# Nanobody mutations against a DUF5615 domain-containing protein

The target is a bacterial DUF5615 domain-containing protein, possibly one domain of a longer chain. The binder is a 117-residue nanobody.

Target sequence: MVPLSKVGPNPSDSQIWDFARKHDLVIVSKDADFSDRMIIKSPPPRVVHLRFGIRKATFHTLLARRWPQIESLLKTHKLVNVYADRLEAIG

Starting nanobody: QVQLQESGGGLVQAGGSLRLSCKASGITVSINYMTWYRQAPGKERELVALITPGGTIETVDSVKGRFTISRDNVQNTVYLEMNNLKPEDTAVYYCNAYDSSSYIFYWGQGTQVTVSS

This is the structural model for those sequences.
């Protein structure tokens, strides 16, 4: 992996977006701001929106277990919504 | 500058052992979610093991009892200790970090593990 510049401490949503766009990265967040932007924008970046209210300890395990499916969907879609029991790919 | 560098892969006979290392810079392994994935030729990437900032470990059933994830916070390094290796463990092994403060996944370039029968 080629080294990447760090976004910095406590970045704003716009700073995160611009960094991910510049480096063609995927944003993985519970924050609806990124998914809302993705509805009207073209990749990069691509967005994974975490739409489940599972406790922190379970959240990462669910994400890690599902990541191969999410990664596959991101090859052909700009946004993936992750629910506790299903995935939804958009665009 | 964020970088994950995997090392420790190679060719090993079935039943053998390897220890993979993931040296991190620009992020701190003790406060981020660190995961090992692997990808065999022609297959999708699959989860192997993870360790959370709180030290919770998850390991997939196919490698449970044979593979152990750990971290060294002083060296800022994550390990995957692989024992009793089998030909089906042959894959490129990738280190992954999820930085929950910036919402970005970081990936290493991978290290090849080849297990001969």

The target's site includes a strand from L25 to S29, helices carrying I16, F19, F34 and residues from F59 to S72, and an N-terminal loop with L4 and K6. Numbering is sequential along each chain and follows no antibody scheme.

All structures and binding outcomes here are computed predictions, not measurements. Each trial mutates the reference, meaning the best nanobody so far, beginning with the starting sequence.

## Trial 1: G26P/Y33F

Given G26P/Y33F in CDR1, the nanobody is predicted to bind worse. F33 rests on target H60 as the tyrosine does, but P26 loses glycine's backbone hydrogen bond to target K6. Binder V2 also loses its backbone bond to target L4. The rigid proline may disturb this edge, though the two mutations are not separated.

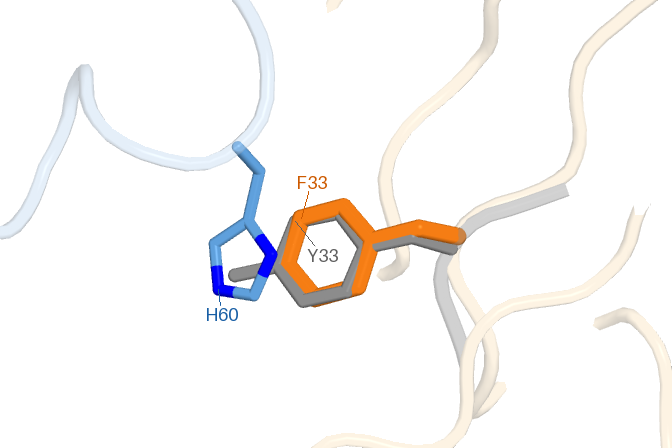
Y33F beside target H60, with the old side chain gray, the new one orange and target residues blue. These views use one predicted model apiece and draw its polar contacts as dashes; the discussion ignores those that don't recur across predictions.

## Trial 2: Y98T/Y103I

Against the reference, the Y98T/Y103I variant's modelled hold is looser. In CDR3, Y98 packs on target V28 and hydrogen-bonds to its backbone, while Y103 pairs backbones with V28 and lies against target I16, S29 and F34. The pose now shifts and both bonds disappear: T98 only grazes target H60, and I103 sits on target V28 and F59. Smaller, branched side chains probably cannot fill in for the two rings. The starting design stays the reference.

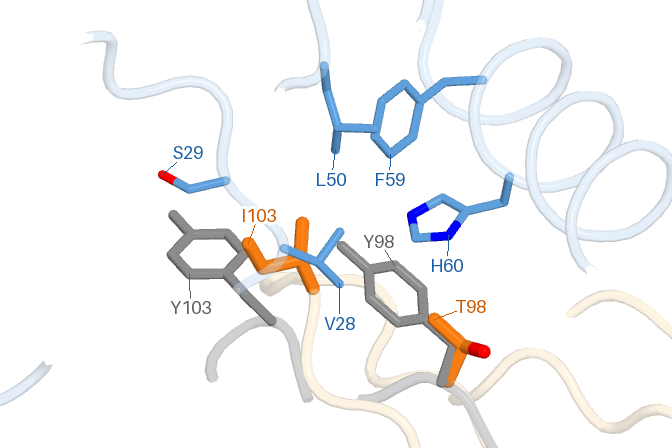
Y103I and Y98T near target V28, S29, F59 and H60, with the reference laid onto the variant's pose.

## Trial 3: Y33H/Y103I

Predicted binding with Y33H/Y103I worsens. The variant has no reliable pose, so nothing can be said of what replaces Y33 on target H60 or Y103 along the target strand. A second setback involving I103 hints that this position prefers an aromatic ring.

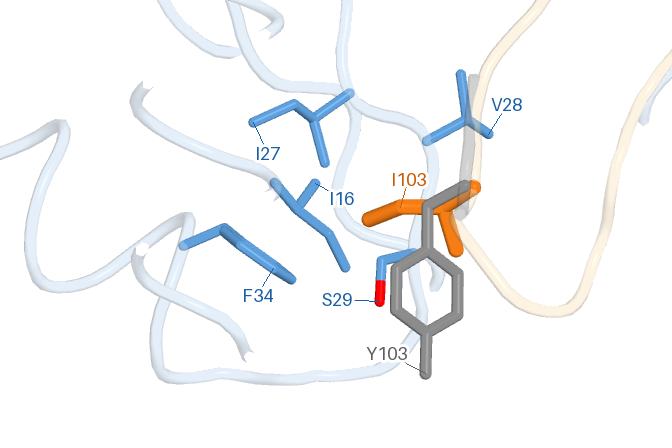
Y103I near target I16, V28, S29 and F34, with the variant laid onto the reference pose.

## Trial 4: G26T/Y33T/Y103K

In our computations, G26T/Y33T/Y103K weakens binding greatly. Its placement is too uncertain to read contacts from. The rings at 33 and 103 are both gone, and a charged lysine would plausibly be a poor match for target I16 and F34.

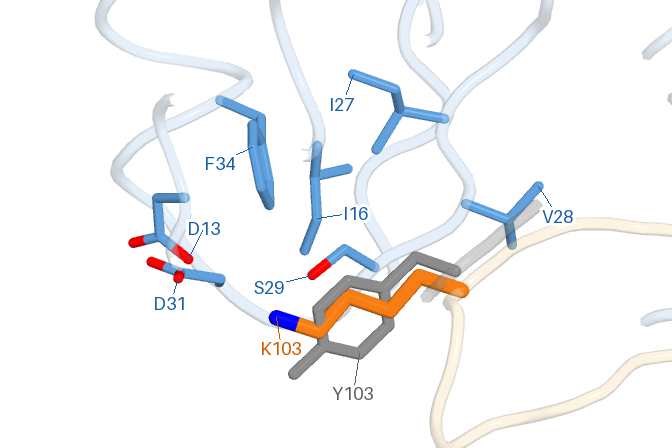
Y103K with target I16, V28, S29 and F34.

## Trial 5: L50T/F105V

With L50T/F105V, the nanobody will likely bind about as well as before. In CDR2, T50 gives up leucine's contact with target T61 but stays on target H60 and adds a hydrogen bond to it. In CDR3, V105 keeps phenylalanine's contacts with target V28 and W67 while losing target L63. A smaller hydrophobic residue seems acceptable here, although gains and losses may cancel. The reference is unchanged.

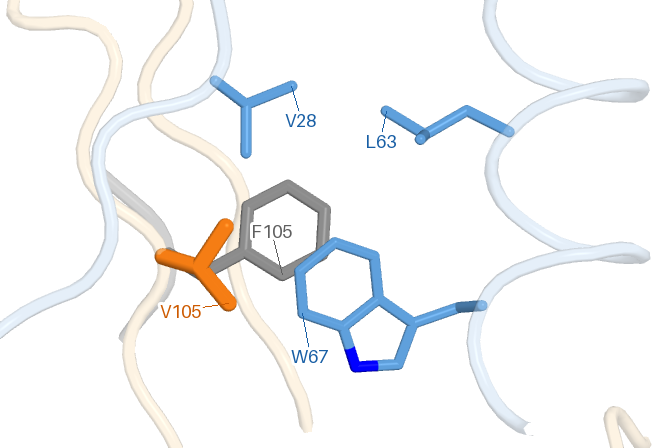
F105V with target V28, L63 and W67.

## Trial 6: N32L/T56S/E58D

The computed grip of N32L/T56S/E58D is looser than the reference's. Of the three original residues, only E58 in CDR2 steadily touches the target, at T61. The shorter aspartate might fail to reach it, but no dependable pose emerges, and the contacts leave the result unexplained.

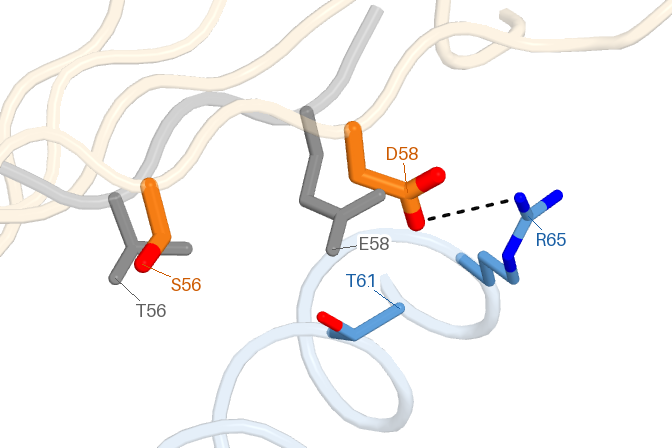
E58D and T56S with target T61 and R65.

## Trial 7: Y33R/L50A/Y98R

Modelled binding with Y33R/L50A/Y98R worsens sharply, and the variant cannot be placed with confidence. In the reference, Y33 and L50 cover target H60, and Y98 grips target V28. Trimming the leucine and adding two positive charges probably spoils that packing.

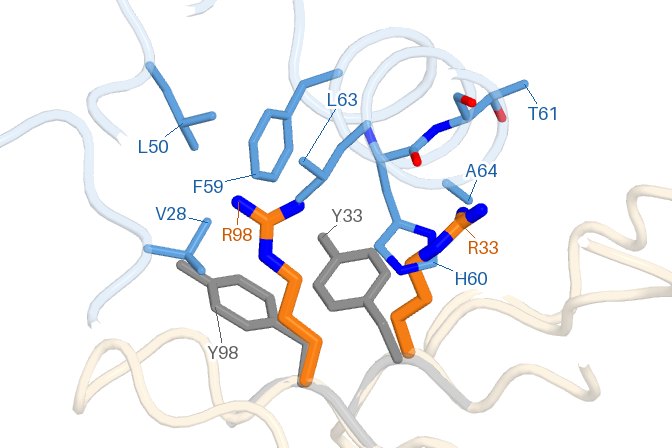
Y98R and Y33R near target V28, F59, H60 and T61, with the variant laid onto the reference pose.

## Trial 8: Y103F/I104L/F105L

The CDR3 combination Y103F/I104L/F105L is predicted to strengthen binding. F103 keeps the tyrosine's contacts, so the hydroxyl appears dispensable. L104 retains target F19 and L25 and also reaches target I16. L105 loses target L63, keeps V28 and W67, and gains a backbone hydrogen bond with target V26.

In CDR1, Y33 picks up target F59 and T35 hydrogen-bonds to target H60, while binder V2 and Y106 lose their contacts with target L4. Closer pairing with the target strand may outweigh those losses, but no one mutation can take the credit. All three carry forward into the new reference.

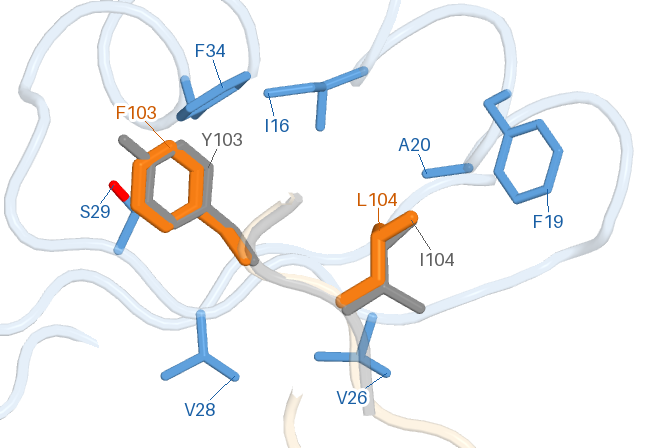
Y103F and I104L with target I16, F19, V26, V28 and F34.

## Trial 9: Y33P/L105G

If given Y33P/L105G, the nanobody will likely bind far worse. P33 keeps target H60 but loses F59. G105 merely brushes target L25 and V26, without leucine's backbone bond or its packing on target V28 and W67. Binder T35 also loses its bond to target H60. Glycine probably leaves a hydrophobic gap and loosens the backbone, and the proline may add to the cost.

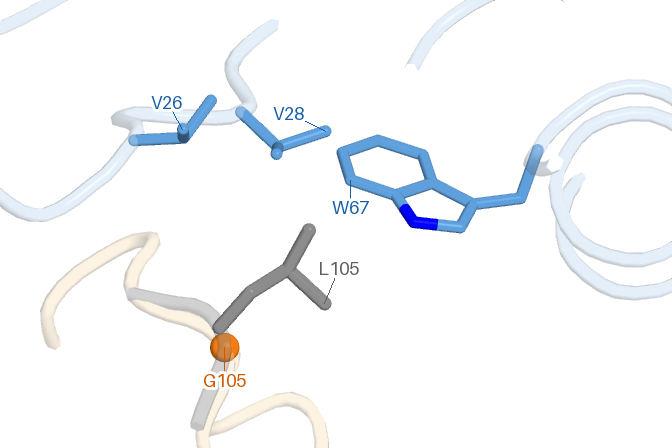
L105G with target V26, V28 and W67.

## Trial 10: G26Q/S102D

Judged against the reference, G26Q/S102D has a firmer predicted hold. S102 in CDR3 hardly meets target I16, whereas D102 forms a salt bridge with target K6 and packs on V7. Binder L104 gains target I27. Q26, like the glycine in this reference, only skims the target's N-terminal loop. The new charge pair is the likelier cause, though it is not tested alone. This variant becomes the reference.

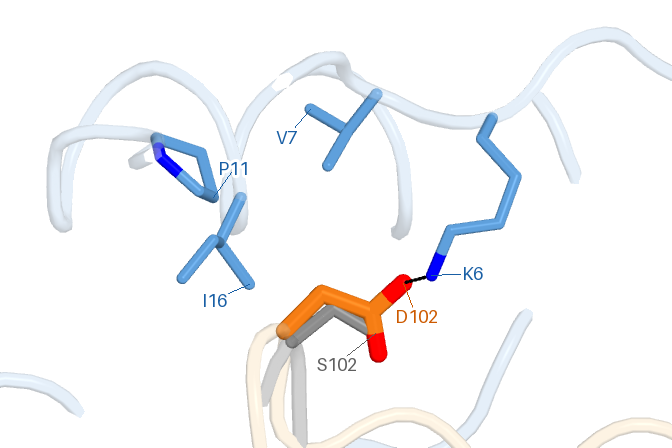
S102D with target K6, V7, P11 and I16.

## Trial 11: S101I

Predicted binding with S101I holds about level. The CDR3 serine lightly touches target K6 and P11, while isoleucine packs on target S5. Neighboring D102 gains hydrogen bonds to target S5 and the K6 backbone, but binder Q1 loses target L4 and binder L104 loses target I16. The exchange appears even, and the reference keeps S101.

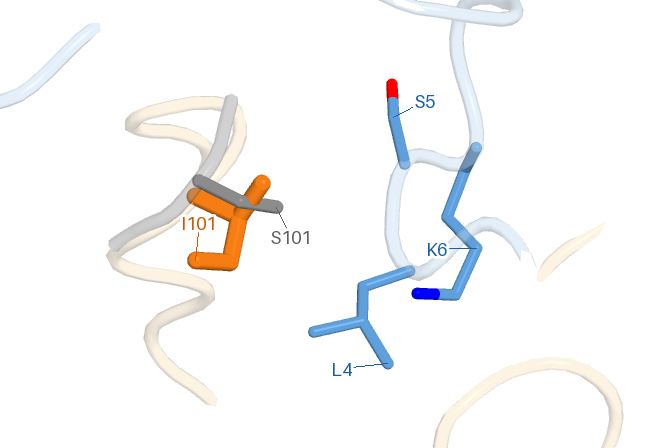
S101I with target L4, S5 and K6.

## Trial 12: T52S

Our calculations predict that T52S strengthens binding. T52 in CDR2 has no steady target contact, but S52 hydrogen-bonds to target H60. Both carry a hydroxyl, so removing the methyl group probably lets it turn toward the histidine. Here the gain belongs to a single mutation, which joins the reference.

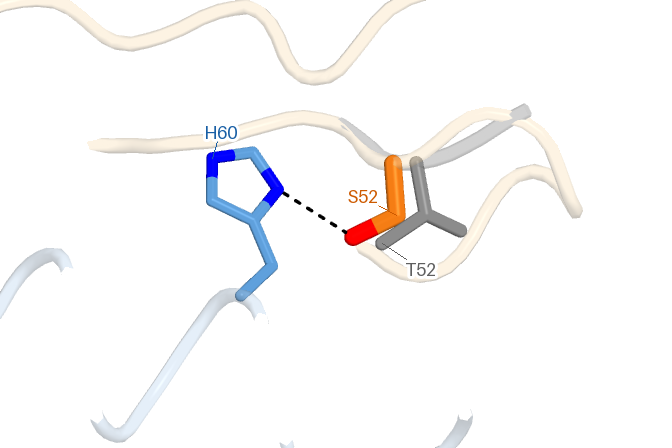
T52S with target H60.

## Trial 13: T35A/Y98F/L105G

With T35A/Y98F/L105G, the nanobody is expected to bind far worse. No trustworthy pose is found. The mutations remove the T35 hydroxyl that bonds to target H60, the Y98 hydroxyl that presumably bonds to the target V28 backbone, and the leucine lying on target V26, V28 and W67. Any of these could contribute.

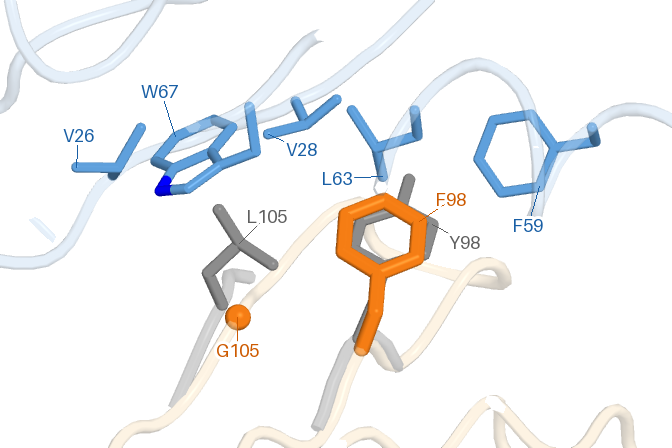
Y98F and L105G near target V26, V28, F59 and W67, with the variant laid onto the reference pose.

## Trial 14: L50T/E58T/L105M

Relative to the reference, the L50T/E58T/L105M variant's modelled hold is looser. T50 again hydrogen-bonds to target H60, but binder S52 loses its own bond there. T58 bonds to target T61 while giving up the salt bridge that E58 now makes with target R65. M105 keeps the backbone bond to target V26 and the packing on V28 and W67, but no longer packs on V26. The new hydrogen bonds seem not to repay these losses.

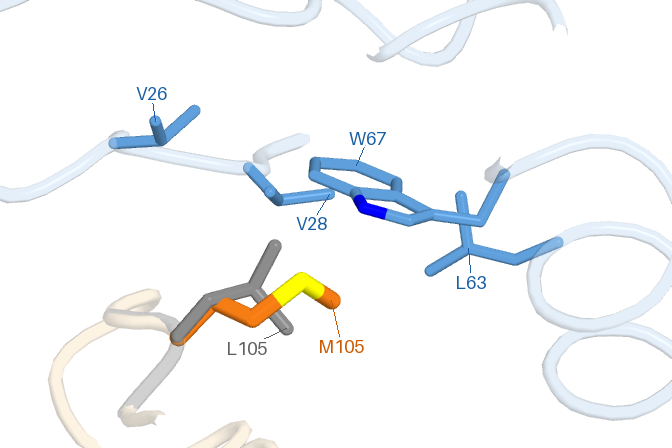
L105M with target V26, V28, L63 and W67.

## Trial 15: Y33H/S52R/F103Y

Computed binding with Y33H/S52R/F103Y worsens. H33 still lies on target F59 and H60, and Y103 matches the phenylalanine's contacts. The visible change is that the long R52 bonds to target T61 in place of serine's bond to H60. This makes position 52 the leading suspect, without clearing the other two.

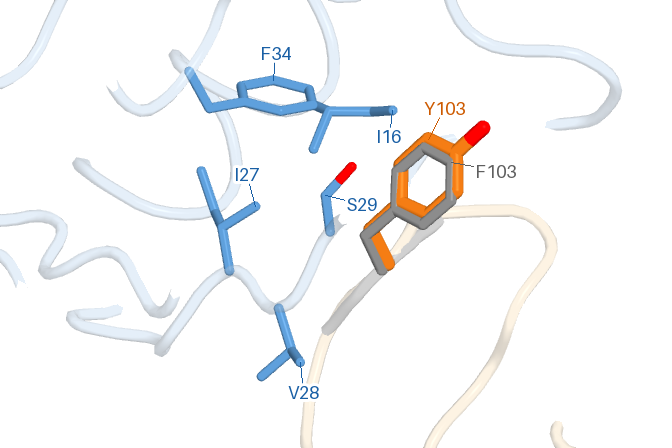
F103Y with target I16, V28, S29 and F34.

## Trial 16: S52M/Y106N

In the predictions, S52M/Y106N weakens binding severely. M52 cannot make serine's bond to target H60 and scarcely touches target T61. In CDR3, Y106 lies on target L4, whereas N106 meets target L25. The pose shifts, and despite some new contacts, binder T35 and L50 leave target H60 and binder Y33 leaves target F59. Bulk at 52 may dislodge this cluster, though losing the ring at 106 could matter too.

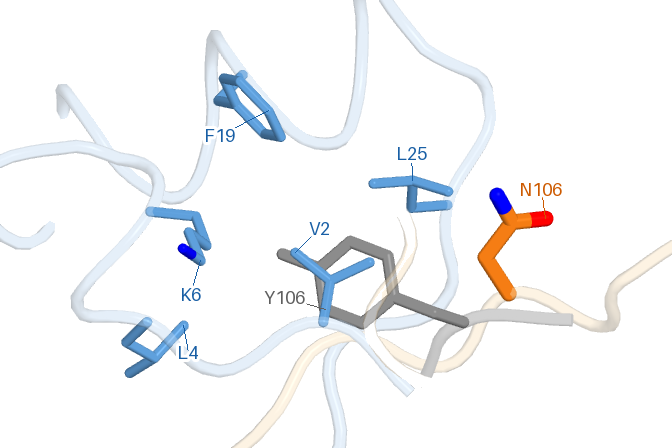
Y106N with target L4, K6, F19 and L25.

## Trial 17: L105E

Given L105E alone, the nanobody will likely bind far worse. Leucine's backbone bond to target V26 and its packing on target V26, V28 and W67 vanish. The nanobody adopts a different pose, in which E105 forms a salt bridge with target R66. Burying a charge in the original hydrophobic patch is probably too costly. The mutation is not kept.

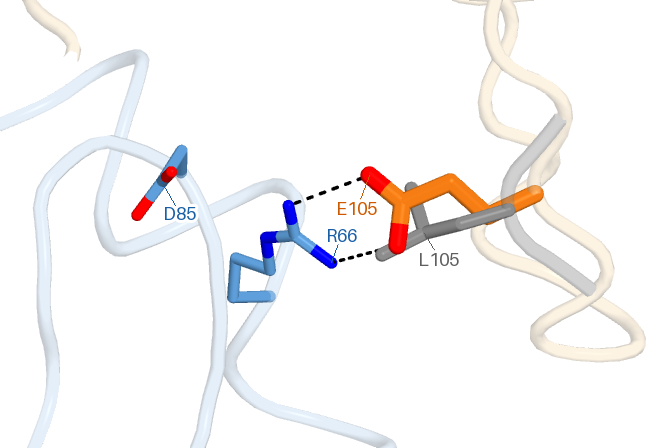
L105E near target R66 and D85, with the reference laid onto the variant's pose.

## The final design

The best design overall is the trial 12 variant, which carries G26Q/T52S/S102D/Y103F/I104L/F105L. Its interface is confidently modelled, and it is predicted to bind far better than the starting nanobody.

Final nanobody: QVQLQESGGGLVQAGGSLRLSCKASQITVSINYMTWYRQAPGKERELVALISPGGTIETVDSVKGRFTISRDNVQNTVYLEMNNLKPEDTAVYYCNAYDSSDFLLYWGQGTQVTVSS

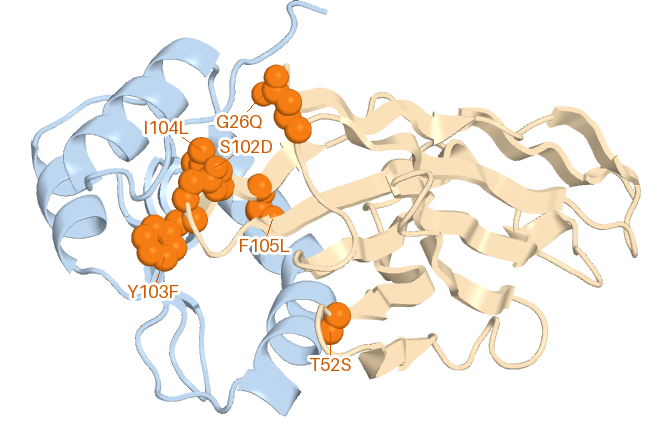
The final complex, with the target pale blue, the binder pale orange and side chains that differ from the start as orange spheres.

## What this target wants from a binder

The predictions favor a hydrophobic CDR3 paired with the target strand, with backbone bonds from binder 103 to target V28 and from binder 105 to target V26. They favor an aromatic ring at 103 against target I16 and F34, leucine at 104 against target I16, F19, L25 and I27, and leucine at 105 against target V28 and W67. Binder Y98 adds packing and another bond to the V28 backbone.

Around target H60, the favored arrangement is packing from binder Y33 and L50 with small hydroxyl side chains at 35 and 52. At the edges, acidic residues meet the target's positive charges: binder D99 and D102 pair with target K6, and binder E58 with target R65. The framework contributes too, with binder Y37 and W107 on target W67 and binder R45 paired with target E71.

The clearest thing to avoid is a negative charge at 105. Glycine at 105, long side chains at 52 and loss of the ring at 98 or 103 are also disfavored in the predictions, although that evidence comes only from combined mutations.